Target, a SinR family protein from Comamonadaceae: MNKILFGYDLNKQGQDYAALIKRIQATFPNYWHCLDSTWIVETPSSATQVRDWLSPLIDSNDELFVVDITGKQAAWKGFTGTCSSWLSDNL

Starting nanobody, numbered sequentially along the chain: EVQLVESGGGVVQPGGSLRLSCAASGFTVSDAFLYWYRQAAGIERELIASIALDGVTNYVDSVKGRFTISRDNSENTMYLQMNSLRAEDTGLYYCTAAIPIGITPEIRTHKAYWGQGTLVTVSS

Computed backbone of the complex, before any changes:
């Protein structure tokens, strides 16, 4: 299983964000979304496959970055509760 | 107790078809992420097909167009229809379920369950 981080910058109104969020939640069994437009998901897919899956869900003028962070060091600040413990348990 | 029991494996000639079944108990198949993995001798298990919670399916390129993953909520069973079988499809086939737990809007975790596998042999 890979740990894939992705982030996006969308130029749409807020209702489009809710639909995108629901589609991501329906697709990935294990996710972290404690930042506004950044996710970490667990998936057998590569970063390229995740990018290709996300691309039809956003507009041509939106930005998307996807990276495989499996086995890499991580550090964070300011998260509490389940947002922090998920990172400790999964990264 | 969650259980997954595969059946339908066997010996088949190249070009033939098999339908694998994965009977689930202890959870409802529509509430889980469902997968088929296969393992050839001396190789790590590989994911070959999946169904997400919303029913969207995905396949690796080597089986796309030949294999179909599905679920039947009334029988609480997942299936893998395998057509146009090739020698390289020989292996032990596992069904798996990832059952979501600890859900909040920002966080999801899951618990994974595996069947014991069913053997598919493609040979003349």
């Amino acid at each position: 299983m890979n740990k894939i981080l992705f982030g996006y910058d969308l130029n749409k109104q807020g209702q489009d964000y809710a639909a995108l969020i629901k589609r991501i939640q329906a697709t990935f069994p294990n996710y972290w979304h404690c930042l506004d437009s950044t996710w970490i998901v667990e998936t057998p897919s590569s970063a390229t496959q995740v990018r290709d899956w996300l691309s039809p869900l956003i507009d041509s003028n939106d930005e998307l970055f996807v990276v495989d962070i499996t086995g890499k060091q991580a550090a964070w600040k300011g998260f509490t509760g389940t947002c922090s413990s998920w990172l400790s348990d999964n990264l | 107790e969650v259980q997954l029991v595969e059946s339908g494996g066997g010996v088949v000639q190249p070009g033939g078809s098999l339908r694998l079944s994965c009977a689930a108990s202890g959870f409802t198949v529509s509430d889980a992420f469902l997968y088929w993995y296969r393992q050839a001798a001396g190789i790590e298990r590989e994911l070959i097909a999946s169904i997400a919670l919303d029913g969207v399916t995905n396949y690796v390129d080597s089986v796309k167009g030949r294999f179909t993953i599905s679920r039947d909520n009334s029988e609480n069973t997942m299936y893998l229809q395998m057509n146009s079988l090739r020698a390289e499809d020989t292996g032990l086939y596992y069904c798996t379920a990832a059952i979501p737990i600890g859900i909040t809007p920002e966080i999801r975790t899951h618990k994974a369950y595996w069947g014991q596998g069913t053997l598919v042999t493609v040979s003349s």

All structures and binding effects described here come from computation, not measurement.

## Candidate 1: position 33

The binder's Phe33, in CDR1, rests against the target's Ala26, Thr27, Phe28 and Pro29. With tyrosine in place of Phe33, how would the binder fare?

Result: Likely worse than the parent sequence, the best design so far, which stays unchanged. No reliable binding pose emerges, perhaps because the added hydroxyl is hard to bury against this patch.

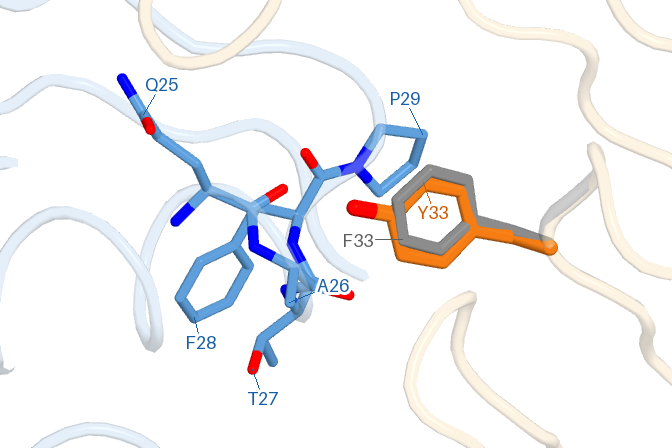
Tyrosine (orange) in place of Phe33 (gray), overlaid on the parent's pose beside target residues Gln25 to Pro29 (blue). Dashes in these pictures mark polar contacts in a single prediction; the text goes by what most predictions agree on, which may be fewer bonds.

## Candidate 2: positions 105 and 108

In CDR3, the Pro105 backbone hydrogen-bonds to target Gln25. Arg108 lies against target Pro29 and Tyr31, bonding through its side chain to the Gln25 and Phe28 backbones, and through its backbone to Tyr31 and Trp86. How does a binder with valine in place of Pro105 and tryptophan in place of Arg108 compare?

Result: Its predicted affinity falls short of the parent's, and its placement is uncertain. Tryptophan cannot reproduce arginine's side-chain bonds and valine may loosen the loop, so either could be responsible.

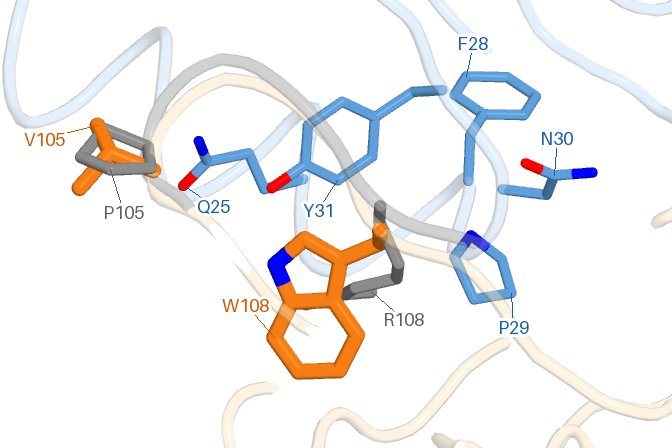
Valine in place of Pro105 and tryptophan in place of Arg108, near target Gln25, Pro29 and Tyr31.

## Candidate 3: position 53

Leu53, in CDR2, shares a backbone hydrogen bond with target Ala26. Does methionine in place of Leu53 weaken the interaction?

Result: Yes, it is predicted to, and no dependable pose is found. Methionine could make the same backbone bond, so that contact does not explain the loss.

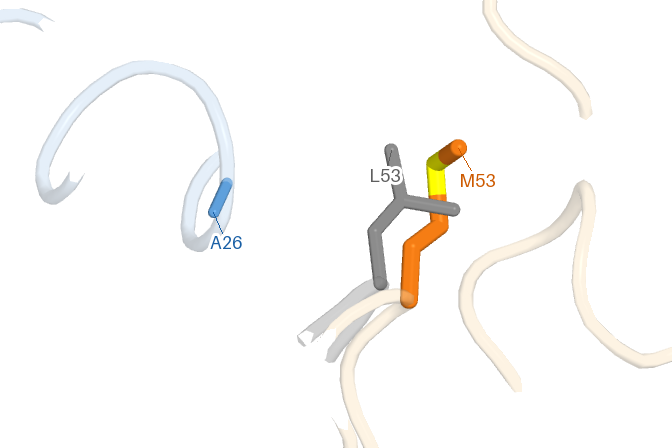
Methionine in place of Leu53, overlaid on the parent's pose beside target Ala26.

## Candidate 4: positions 103 and 108

Ile103, in CDR3, has no lasting target contact, while Arg108 reaches the backbone of target Gln25 and Phe28. With arginine in place of Ile103 and glycine in place of Arg108, should the binder keep, gain or lose binding?

Result: Likely a large gain, and this becomes the parent sequence. Arg103 bonds to the backbone of target Gln25 and Pro29 and leans on Tyr31. Gly108 retains the backbone bonds to target Tyr31 and Trp86, and framework Tyr37 now meets target Pro44. Arginine may serve this patch better from its new position, though neither mutation can be credited alone.

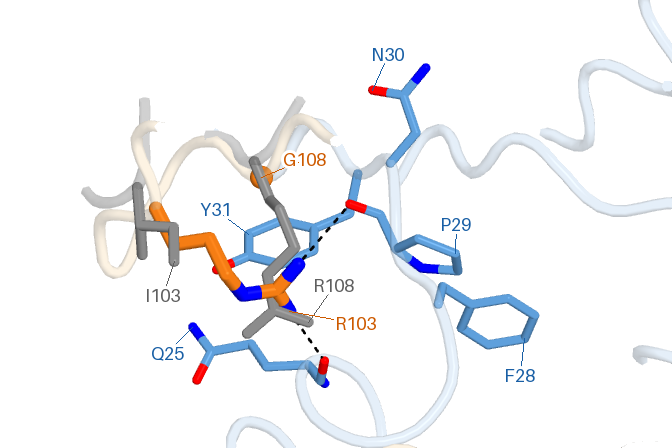
Arginine in place of Ile103 and glycine in place of Arg108, near target Gln25, Pro29 and Tyr31.

## Candidate 5: position 108

Gly108 holds target Tyr31 and Trp86 through its backbone. Were the binder to carry alanine in place of Gly108, how would it fare?

Result: Likely far worse than the parent sequence, with no convincing pose. Now that Arg103 is present, even a methyl group may crowd the site or disfavor the loop's shape.

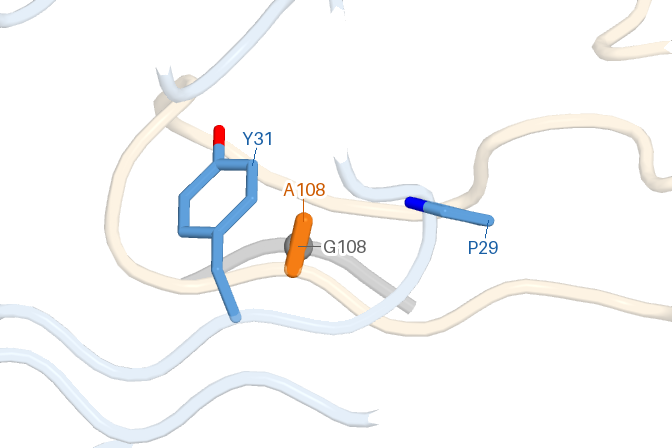
Alanine in place of Gly108, overlaid on the parent's pose beside target Pro29 and Tyr31.

## Candidate 6: position 110

His110, in CDR3, sits against target Pro29 and Asn30. How does tyrosine in place of His110 compare in affinity?

Result: It is predicted to outperform the parent sequence and is carried forward. Tyr110 keeps those contacts and also touches and hydrogen-bonds to target Glu42, although binder Tyr37 leaves target Pro44. The longer side chain probably helps by bringing a hydroxyl within reach of the carboxylate.

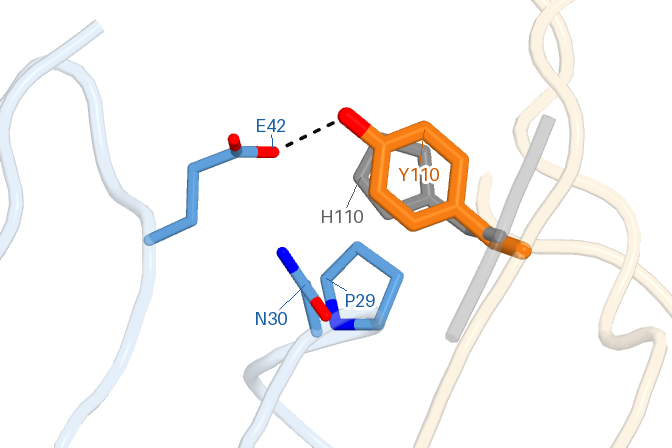
Tyrosine in place of His110, near target Pro29, Asn30 and Glu42.

## Candidate 7: position 108

Gly108 still makes its backbone bonds to target Tyr31 and Trp86. Does asparagine in place of Gly108 weaken the interaction?

Result: Yes, modelled binding weakens greatly. Asn108 keeps those bonds, adds another to the target's Pro29 backbone and settles against Tyr31, while binder Arg103 loses its packing there. The side chains may compete for space, so extra contacts need not mean a better design.

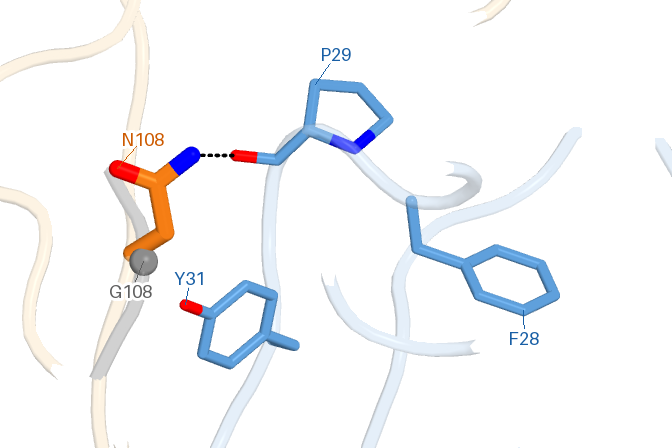
Asparagine in place of Gly108, near target Phe28, Pro29 and Tyr31.

## Candidate 8: positions 102 and 107

In CDR3, Gly102 makes no consistent contact, while Ile107 nestles among target Trp32, Cys34, Thr82, Cys83 and Trp86. With glutamate in place of Gly102 and valine in place of Ile107, is binding kept, gained or lost?

Result: Likely gained, and both mutations join the parent sequence. Glu102 only grazes target Thr82. Val107 packs against just Thr82 and Trp86 but gains a backbone bond to target Tyr31, while binder Glu106 stops packing against target His33. The smaller valine may let the loop settle better, though its effect is not separated from glutamate's.

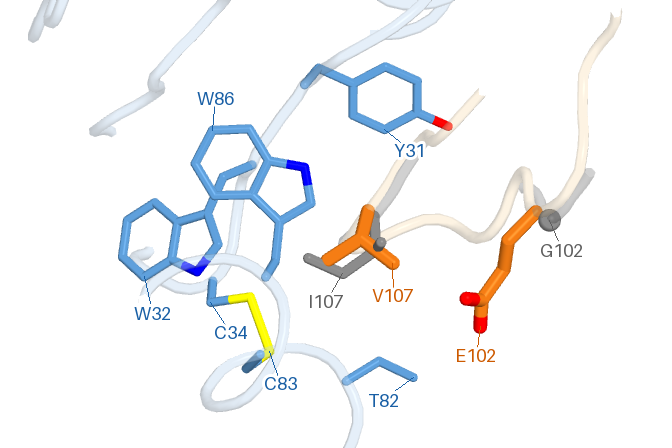
Glutamate in place of Gly102 and valine in place of Ile107, near target Tyr31, Thr82 and Trp86.

## Candidate 9: positions 105 and 106

Pro105 bonds through its backbone to target Gln25. Glu106 pairs with the target's His33 backbone and touches Cys34 and Cys83. How would the binder fare with glutamate in place of Pro105 and glycine in place of Glu106?

Result: Likely on par with the parent sequence, which is retained. Glu105 merely brushes target Ile21, Gln25, Tyr31 and His33, and Gly106 keeps the backbone pairing. New contacts from binder Thr104 to target Gln25 and binder Arg103 to target Pro29 may offset the losses.

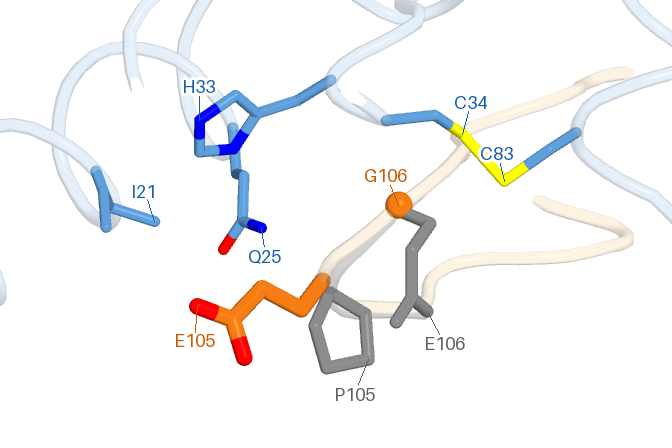
Glutamate in place of Pro105 and glycine in place of Glu106, near target Gln25, His33 and Cys34.

## Candidate 10: position 106

Glu106 again starts out bonded to target His33 and touching Cys34 and Cys83. Does glycine in place of Glu106, on its own, weaken the interaction?

Result: No, predicted binding is essentially unaffected, and the parent sequence stands. The His33 bond survives, and binder Arg103 gains contact with target Pro29. The backbone seems to matter more here than the side chain.

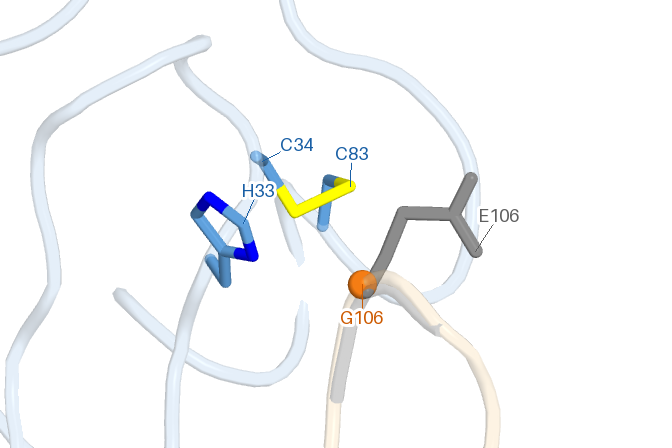
Glycine in place of Glu106, near target His33, Cys34 and Cys83.

## Candidate 11: positions 102 and 103

Glu102 skims target Thr82, and Arg103 bonds to the target's Gln25 backbone. Should tyrosine in place of Glu102 and leucine in place of Arg103 preserve, raise or lower binding?

Result: They are likely to lower it. Tyr102 rests on target Thr82 and Leu103 on target Tyr31, while binder Val107 gains contact with Cys83 but loses its bond to Tyr31. The added packing may not repay the lost hydrogen bonds, though the blame cannot be assigned to one mutation.

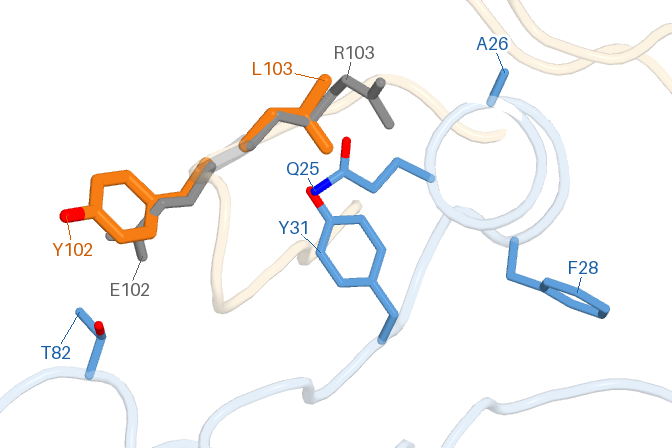
Tyrosine in place of Glu102 and leucine in place of Arg103, near target Gln25, Tyr31 and Thr82.

## Candidate 12: positions 105 and 110

Pro105 bonds to target Gln25, while Tyr110 covers target Pro29 and Asn30 and bonds to Glu42. How does a binder with tyrosine in place of Pro105 and threonine in place of Tyr110 compare?

Result: It falls far short in predicted affinity and has no trustworthy pose. Threonine is probably too short to reach Glu42, and a bulky ring at 105 may also interfere.

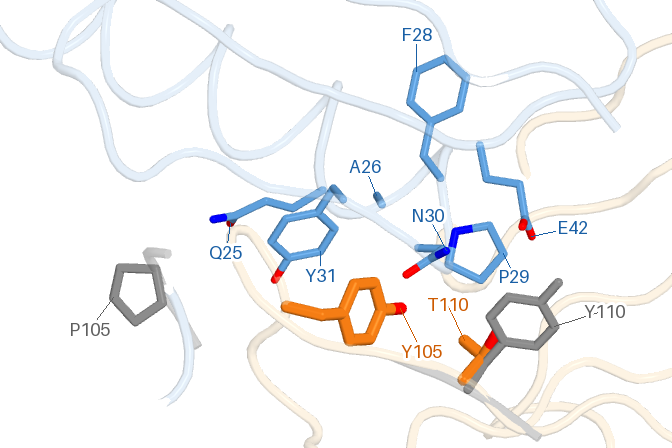
Tyrosine in place of Pro105 and threonine in place of Tyr110, overlaid on the parent's pose near target Gln25, Pro29 and Glu42.

## Candidate 13: positions 103 and 110

Arg103 and Tyr110 hydrogen-bond to target Gln25 and Glu42, respectively. Do serine in place of Arg103 and leucine in place of Tyr110 weaken the interaction?

Result: Yes, computed binding drops sharply, leaving the pose unresolved. Serine lacks arginine's reach and leucine lacks tyrosine's hydroxyl, so either or both may contribute.

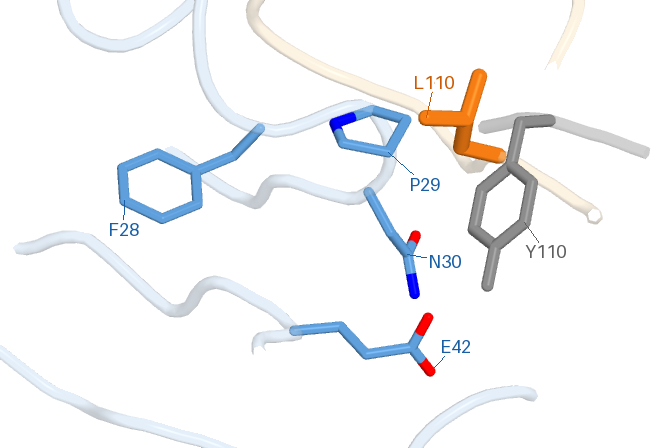
Leucine in place of Tyr110, overlaid on the parent's pose near target Pro29, Asn30 and Glu42.

## Candidate 14: position 54

Asp54, in CDR2, forms a salt bridge with target Arg23 and touches Ala26. With glycine in place of Asp54, is binding expected to hold, rise or fall?

Result: Likely to fall. Gly54 makes no stable contact, and binder Val56 loses its packing against target Arg23. A new bond from binder Arg103 to the target's Phe28 backbone apparently cannot make up for the missing charge pair.

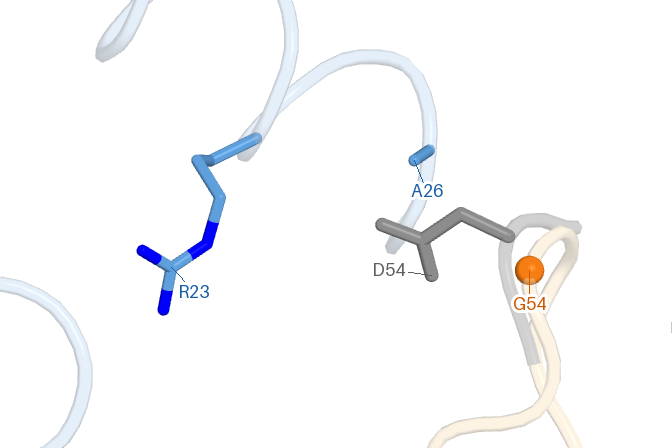
Glycine in place of Asp54, near target Arg23 and Ala26.

## Candidate 15: positions 54 and 108

Asp54 pairs with target Arg23, and Gly108 with target Tyr31 and Trp86. How would the binder fare with glutamine in place of Asp54 and leucine in place of Gly108?

Result: Likely far worse, with no well-defined pose. Glutamine removes the charge and leucine may crowd the loop, both plausible causes given the single mutations at these positions.

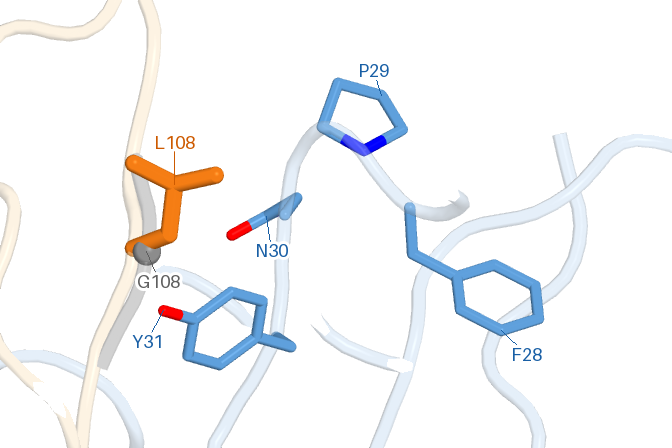
Leucine in place of Gly108, near target Phe28 to Tyr31.

## Candidate 16: position 53

In the parent sequence, Leu53 both touches target Ala26 and bonds to its backbone. How does valine in place of Leu53 compare?

Result: It is predicted to fall short. Val53 scarcely reaches Ala26, and the backbone bond disappears. Binder Val56 loses target Arg23, and Pro105 and Val107 lose their bonds to target Gln25 and Tyr31, although Arg103 gains contacts with target Phe28 and Pro29. Valine's different shape may shift how the whole binder sits.

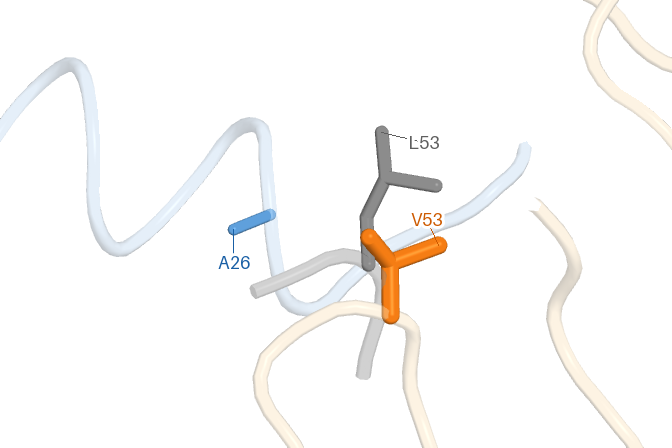
Valine in place of Leu53, beside target Ala26.

## What the target wants

The best design is candidate 8, predicted to bind far better than the start, with a confidently modelled interface. It carries Glu102, Arg103, Val107, Gly108 and Tyr110.

Final sequence: EVQLVESGGGVVQPGGSLRLSCAASGFTVSDAFLYWYRQAAGIERELIASIALDGVTNYVDSVKGRFTISRDNSENTMYLQMNSLRAEDTGLYYCTAAIPIERTPEVGTYKAYWGQGTLVTVSS

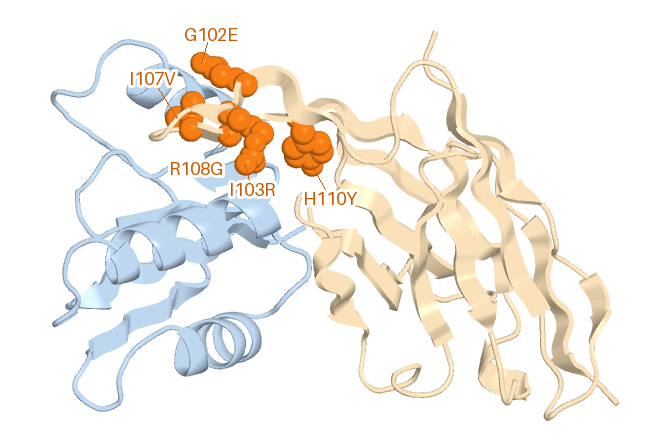
The final complex, with the target pale blue, the binder pale orange and the mutated side chains as orange spheres.

The predictions favor a CDR3 whose backbone, from positions 104 to 109, hydrogen-bonds to target Gln25, Pro29, Tyr31, His33 and Trp86. They prefer arginine at 103, reaching the target's backbone, together with glycine at 108, and tyrosine at 110 to reach target Glu42. Compact, hydrophobic valine at 107, against target Thr82 and Trp86, is favored jointly with glutamate at 102. The side chain at 106 appears dispensable.

Outside CDR3, they favor keeping Phe33 against target Ala26 to Pro29, Leu53 beside target Ala26, and negatively charged Asp54 opposite target Arg23. They argue against adding a hydroxyl at 33, using methionine or valine at 53, removing the charge at 54, giving up the hydrogen-bonding side chains at 103 and 110, or adding a side chain at 108 once Arg103 is present.